# Designing a minibinder for a RelE/ParE family toxin

The target is a RelE/ParE family toxin from a type II toxin-antitoxin system of *Tabrizicola* sp. Its binding site spans a helical face, the edge of a strand near the N terminus, and a neighboring patch of strands and loops. All structures and effects on binding described here were computed, not measured.

Target sequence: MTGQIRLTLRAMRDLDDARRYTEEIWGEAQWLKYFSALQAGFDRIAADPACGQNRGQFLAGMRSLTVGRHLIFFIPVRHAGGEVVVSRIVHQSRNLKALAYAEEPPSKPTHS

Starting binder, 93 residues: QEPISAEELARILEEAARSPAGVEELRDPDSPRGRFVRRQFEQRGLNPESLDILARPKPGRLLEIFALFLDYPRPVTIIDDAEFAALLARELQ

Co-folded model of the target and the binder:
């Protein structure tokens, strides 16, 4: 493994949302299997930051990779030594227009 | 001190995440448990500040998620909103 992955705090909250949904419906074992699939997606992104789909309409340089029912949004970062930043991990049914960064991002939760 | 296994470290994070007191102990860089976990992060090439970022606002939930990355061979770093905004400003120049 040669590159590192940076996850935004928002992407971590997205993972918690995916865990909550998956565990509530199918239990922990299914969540762990799904999380393993997401990790394989992170590996692919780190190995080939040009993978997936161009998402420049949301933010210049942004791309996405589909894993299961989620889209992993990421930005290859040239100035940080070739690192990749995973910015969001959203369910594919989500209205993607709300992810545009032309304005301030959606507010983050300040309570549980 | 000898590095513990990723499985053992994950168990420590998961156990701490079960209560606000456990999370507070990990957040405290001066507590024995907090110092120990930070050293374990450093030995793995992980940023100890990720621990501080992950401990809020939900009691331990993000620490449980991060624990799943501990057997992942690739280093994972958490960045907060300010660092992400700074990164975007540089990349969009």
């Amino acid at each position: 493994m040669t590159g590192q992955i940076r996850l935004t705090l928002r992407a971590m909250r997205d993972l918690d949302d995916a865990r909550r949904y998956t565990e509530e419906i199918w239990g922990e074992a299914q969540w762990l299997k799904y999380f393993s699939a997401l990790q394989a997606g992170f590996d692919r992104i780190a190995a080939d930051p040009a993978c997936g789909q161009n998402r420049g309409q949301f933010l210049a340089g942004m791309r996405s990779l589909t894993v299961g029912r989620h889209l992993i949004f990421f930005i290859p970062v040239r100035h940080a030594g070739g690192e990749v930043v995973v910015s969001r991990i959203v369910h594919q049914s989500r209205n993607l227009k709300a992810l545009a960064y032309a304005e301030e991002p959606p507010s983050k939760p300040t309570h549980s | 001190q000898e590095p513990i296994s990723a499985e053992e470290l994950a168990r420590i994070l998961e156990e701490a995440a079960r209560s606000p007191a456990g999370v507070e102990e990990l957040r405290d860089p001066d507590s024995p448990r907090g110092r120990f976990v930070r050293r374990q992060f450093e030995q793995r090439g992980l940023n100890p500040e990720s621990l501080d970022i992950l401990a809020r606002p939900k009691p331990g939930r993000l620490l449980e998620i991060f624990a799943l990355f501990l057997d992942y061979p690739r280093p994972v770093t958490i960045i907060d909103d300010a660092e992400f905004a700074a990164l975007l400003a540089r990349e969009l120049q």

The binder laid helix 5 against the target's helices, paired a strand with target I5 to L9, and rested helix 6 near target V77 and V85. Every mutation was made in the binder, on the best design so far, and judged against that design.

## 1. L87E

L87E was predicted to be harmless. In helix 6, leucine had packed against target V77 and V85. Glutamate instead formed a salt bridge with target R6 and a hydrogen bond with H79, perhaps offsetting the lost hydrophobic contact. The starting design was retained.

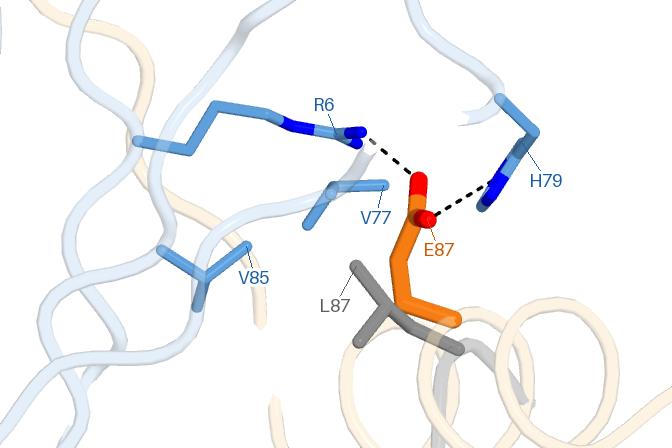
L87E near target R6, V77, H79 and V85, with the old side chain gray, the new one orange and target residues blue. Only one of the repeated predictions is pictured each time, with dashes for its possible hydrogen bonds; only those that persist from model to model count as bonds in the text.

## 2. R74K, V76R, F84Y

Together, R74K, V76R and F84Y were predicted to be harmful. Lysine kept the loop's salt bridge to target D43 but lost arginine's backbone hydrogen bond to target G3 and much of its packing. Binder R76 left target L7 for I5, Q39, F42 and D43, while binder Y84 preserved phenylalanine's contacts. The new polar bonds may not have repaid the losses.

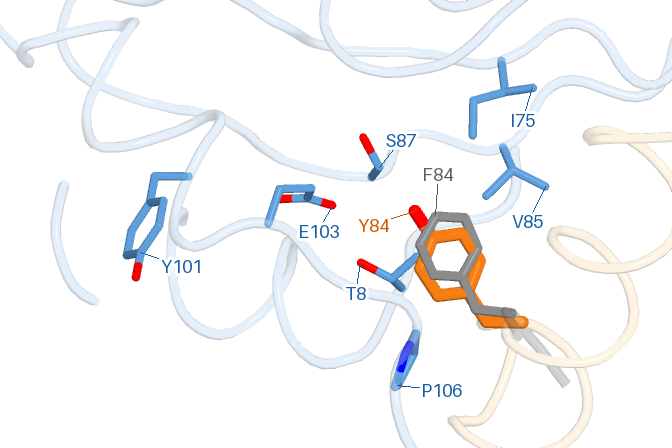
F84Y beside target T8, I75, V85 and S87.

## 3. E49R

E49R was predicted to be helpful, and the mutant became the best design so far. Neither side chain at this helix 4 position touched the target consistently, so the contacts did not explain the gain.

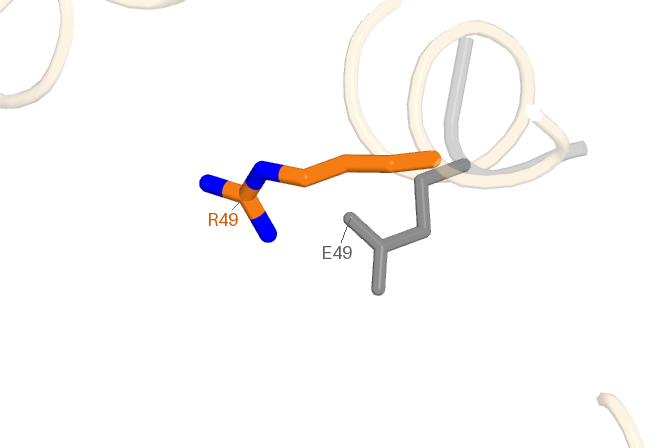
E49R, with no target residue close enough to draw.

## 4. R56F, I79V, D81N

The combination of R56F, I79V and D81N was predicted to be severely damaging. Binder F56 gained packing against target L9, which binder N81 only grazed. The smaller V79 kept the strand's backbone hydrogen bonds but shifted its packing from target T8 to R6 and L7. Contacts with target M12 and L32 were lost elsewhere, and no single cause stood out.

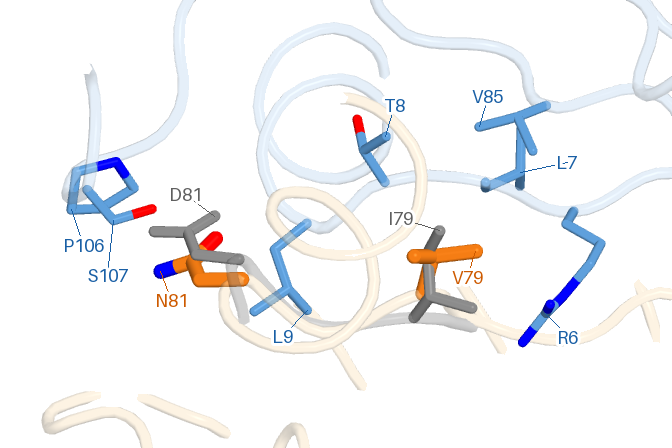
I79V and D81N near target R6, L7, T8 and L9.

## 5. L62M, L68V, F69Y

Combining L62M, L68V and F69Y in helix 5 was predicted to be very harmful, and the binder could not be placed reliably. Binder L62 had packed against target M12, R13 and D16, and binder L68 against target W31, L32 and F35. Binder F69 had sat among target L7, L15, F35 and F42, greasy surroundings that might suit a hydroxyl poorly.

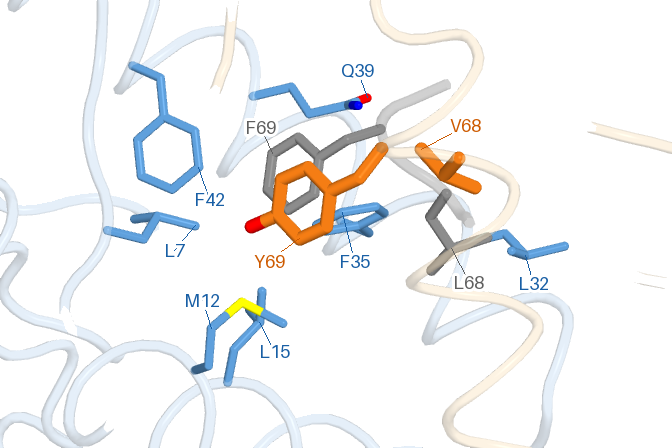
F69Y and L68V near target L7, L15, L32, F35 and F42.

## 6. R61E, A85R, E91L

R61E, A85R and E91L were jointly predicted to be damaging. Binder E61 removed a positive charge near target R19 but only brushed target R13 and R20. Position 85 made no lasting contact either way. Binder L91 gave up glutamate's packing on target V77 and scarcely reached I75, possibly loosening helix 6.

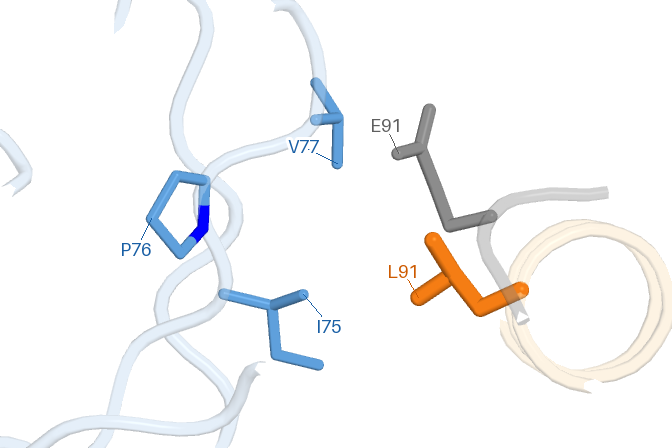
E91L near target I75, P76 and V77.

## 7. F66Y

F66Y was predicted to be tolerated, with no clear gain, and was not kept. Both rings only grazed target M12 from helix 5, suggesting room for a hydroxyl.

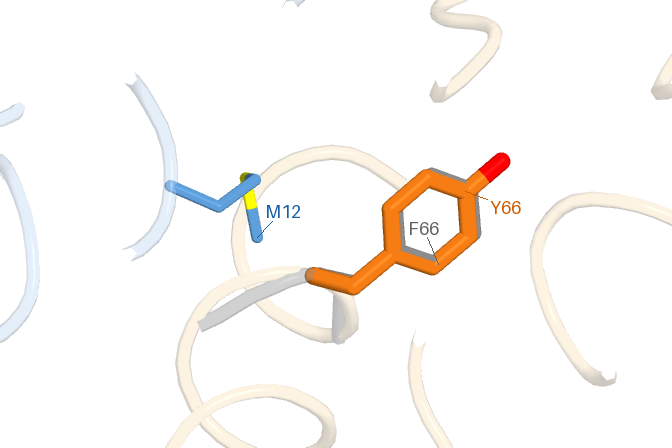
F66Y beside target M12.

## 8. I65L, R74D, I79R

The mutant carrying I65L, R74D and I79R was predicted to be badly damaged, with no dependable binding geometry. Binder I65 had packed against target M12, L15, D16 and R19, and binder I79 had paired with the target's strand. R74D replaced the salt-bridge partner of target D43 with a like charge, a plausible source of repulsion.

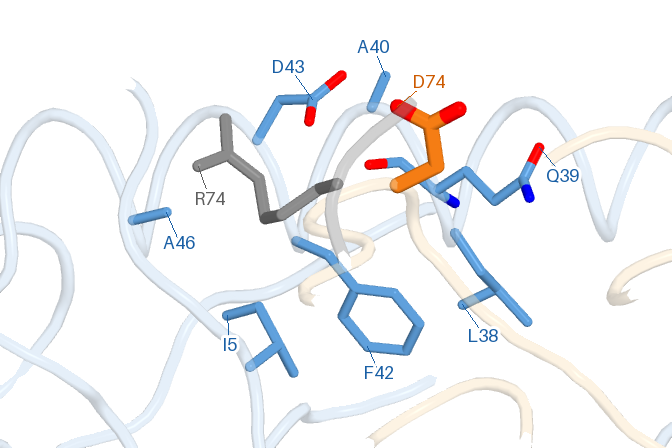
R74D near target I5, D43 and A46, with the mutant laid onto the earlier design's pose.

## 9. F66I

On its own, F66I was predicted to be harmful. Isoleucine still brushed target M12, but binder L54 lost target M12 and binder L68 lost target L32. Since tyrosine had been tolerated, an aromatic ring here may help position the binder's helices.

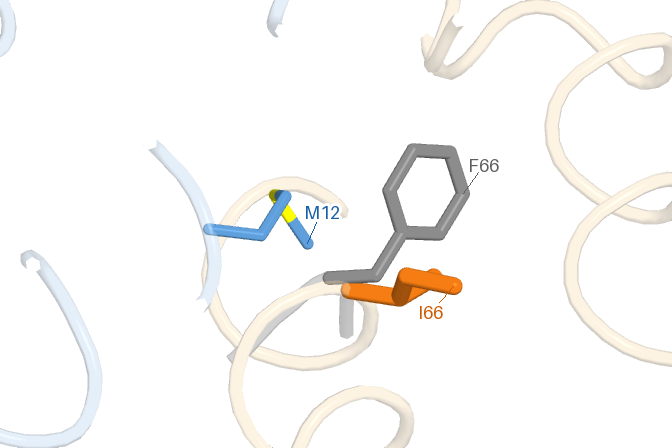
F66I beside target M12.

## 10. L54Q, F66I, Y72S

L54Q, F66I and Y72S together were predicted to be highly damaging, leaving the binder's placement uncertain. Besides repeating F66I, the mutant made a hydrophobic neighbor of target M12 polar. Serine was also probably too short to reproduce tyrosine's packing on target Q39 and D43 or its hydrogen bond to D43.

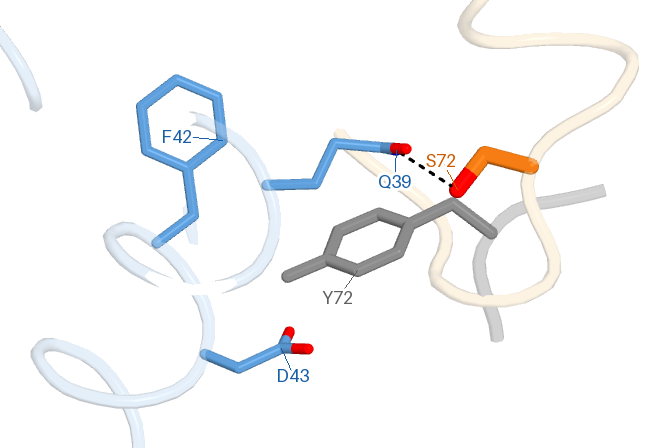
Y72S near target Q39, F42 and D43.

## 11. L62A, Y72F, I78L

A large harmful effect was predicted for L62A, Y72F and I78L. Binder A62 barely reached target M12 and lost R13 and D16. Binder F72 added packing on target F42 but lacked the hydroxyl to bond with D43, while binder L78 kept target M12 and added L7. The losses apparently outweighed the added packing.

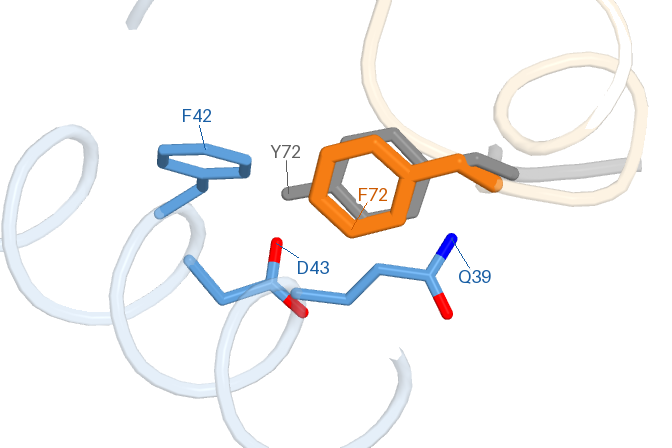
Y72F near target Q39, F42 and D43.

## 12. R56E, F69V, L88V

As a set, R56E, F69V and L88V were predicted to be strongly damaging. Binder E56 gained contact with target L9, and binder V88 still packed on target L59. Binder V69, however, lost target L15 and F42 and only skimmed L7 and F35, probably leaving that hydrophobic pocket underfilled.

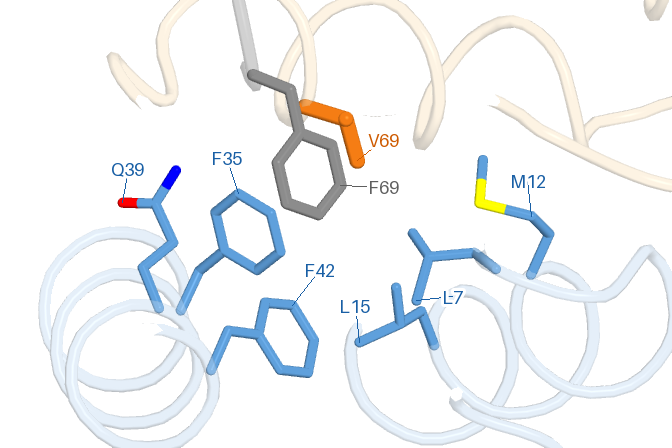
F69V among target L7, L15, F35 and F42.

## 13. R61Q, F66I, L87M

The prediction for R61Q, F66I and L87M was that they would be very harmful. Binder Q61 only lightly touched target D16, R19 and R20. Binder M87 kept target V77 and V85 and added R6. The packing losses seen with F66I alone recurred, and binder R74 lost target I5, but the contacts did not clearly account for the larger decline.

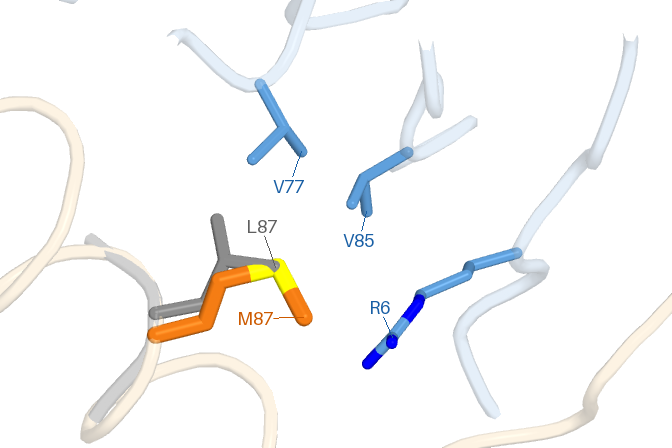
L87M near target R6, V77 and V85.

## 14. P57E, L68E, L87I

P57E, L68E and L87I were predicted to be strongly advantageous, and this mutant became the best design so far. Where the loop proline had made no lasting contact, binder E57 packed on target L9 and formed a salt bridge with R13. Binder E68 gave up target L32 but kept F35 and hydrogen-bonded to W31. Binder I87 preserved packing on target V77 and V85. The new polar partnerships offered a plausible explanation, although no mutation was tested alone.

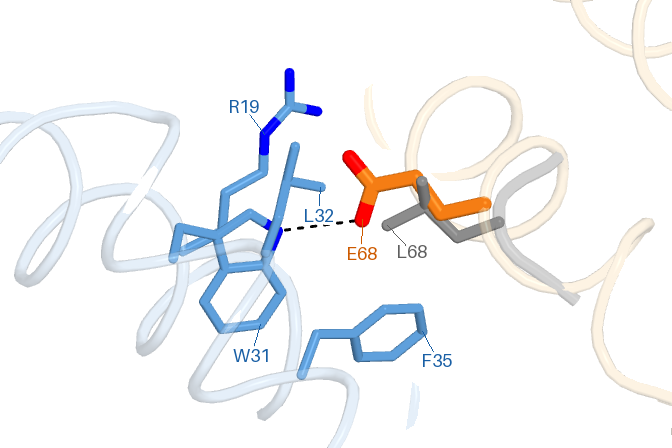
L68E near target R19, W31, L32 and F35.

## 15. S19D, R74D, E91L

S19D, R74D and E91L were predicted to be severely harmful in combination, and no reliable complex emerged. Binder S19 had made no regular target contact. R74D again removed the charge complementing target D43, while leucine could not supply binder E91's hydrogen bonds to target H79 and the R78 backbone.

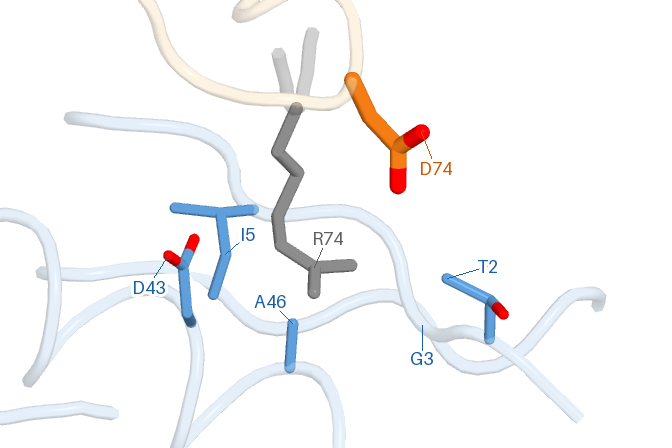
R74D near target G3, I5, D43 and A46.

## 16. E57K, L62I, F69K

Heavy damage was predicted from E57K, L62I and F69K. Binder K57 lost the salt bridge to target R13, and binder I62 retained only target M12. Binder K69 no longer made consistent target contact, as might be expected when a charged side chain replaces a ring in a hydrophobic pocket.

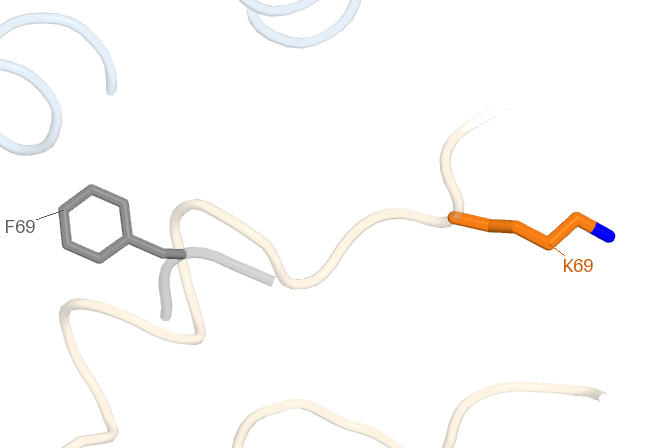
F69K, with the old binder laid onto the new pose and no target residue close enough to draw.

## 17. R44L, P48V, F66Y

R44L, P48V and F66Y were predicted to be harmless but brought no clear advantage, and were not kept. Positions 44 and 48, in helices 3 and 4, had no persistent target contacts before or after. Binder Y66 again preserved an aromatic ring grazing target M12.

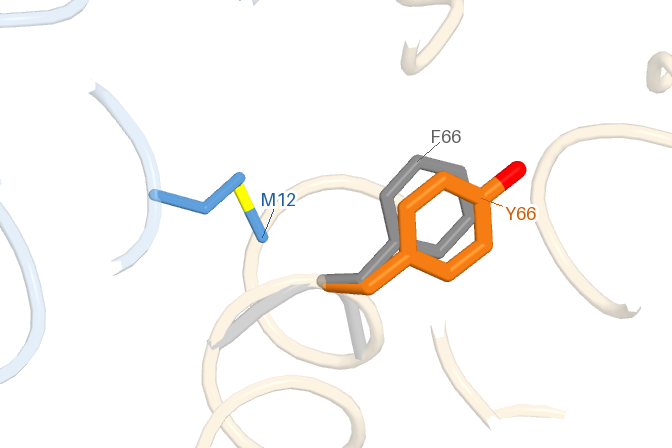
F66Y next to target M12.

## What the target wants from a binder

The best design overall was mutant 14, carrying E49R, P57E, L68E and L87I. It was predicted to be much better than the start, with a confidently modelled interface.

Final binder: QEPISAEELARILEEAARSPAGVEELRDPDSPRGRFVRRQFEQRGLNPRSLDILAREKPGRLLEIFAEFLDYPRPVTIIDDAEFAAILARELQ

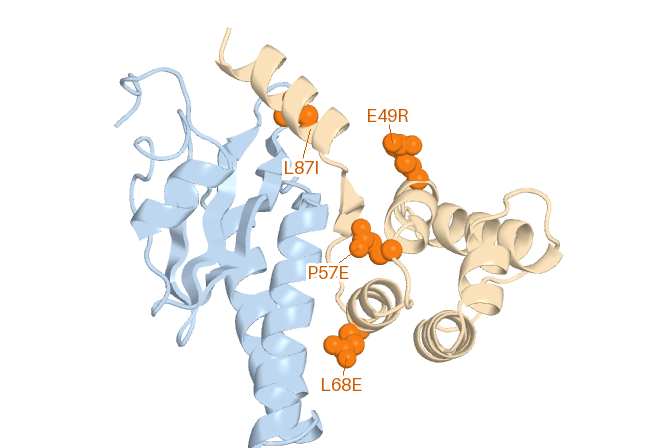
The final complex, with the target pale blue, the binder pale orange and side chains that differ from the start as orange spheres.

The predictions favored a hydrophobic center: binder F69 in the pocket of target L7, L15, F35 and F42, with binder L62, I65 and I78 against target M12. Binder T77 and I79 paired with the target's strand through their backbones, and binder F84, I87 and L88 packed against the adjoining patch.

Around this center, the predictions favored matched polar groups: binder E57 with target R13, E68 with target W31, Y72 and R74 with target D43, and E91 with target H79. They also favored an aromatic residue at binder position 66 and, for reasons the contacts did not reveal, arginine at 49.

The predictions argued against isoleucine at binder position 66 and against replacing binder L62, F69, Y72 or R74, especially by shrinking a side chain, charging the hydrophobic pocket or placing an acid beside target D43. Only the warning about position 66 rested on a single mutation; the others were inferred from combinations.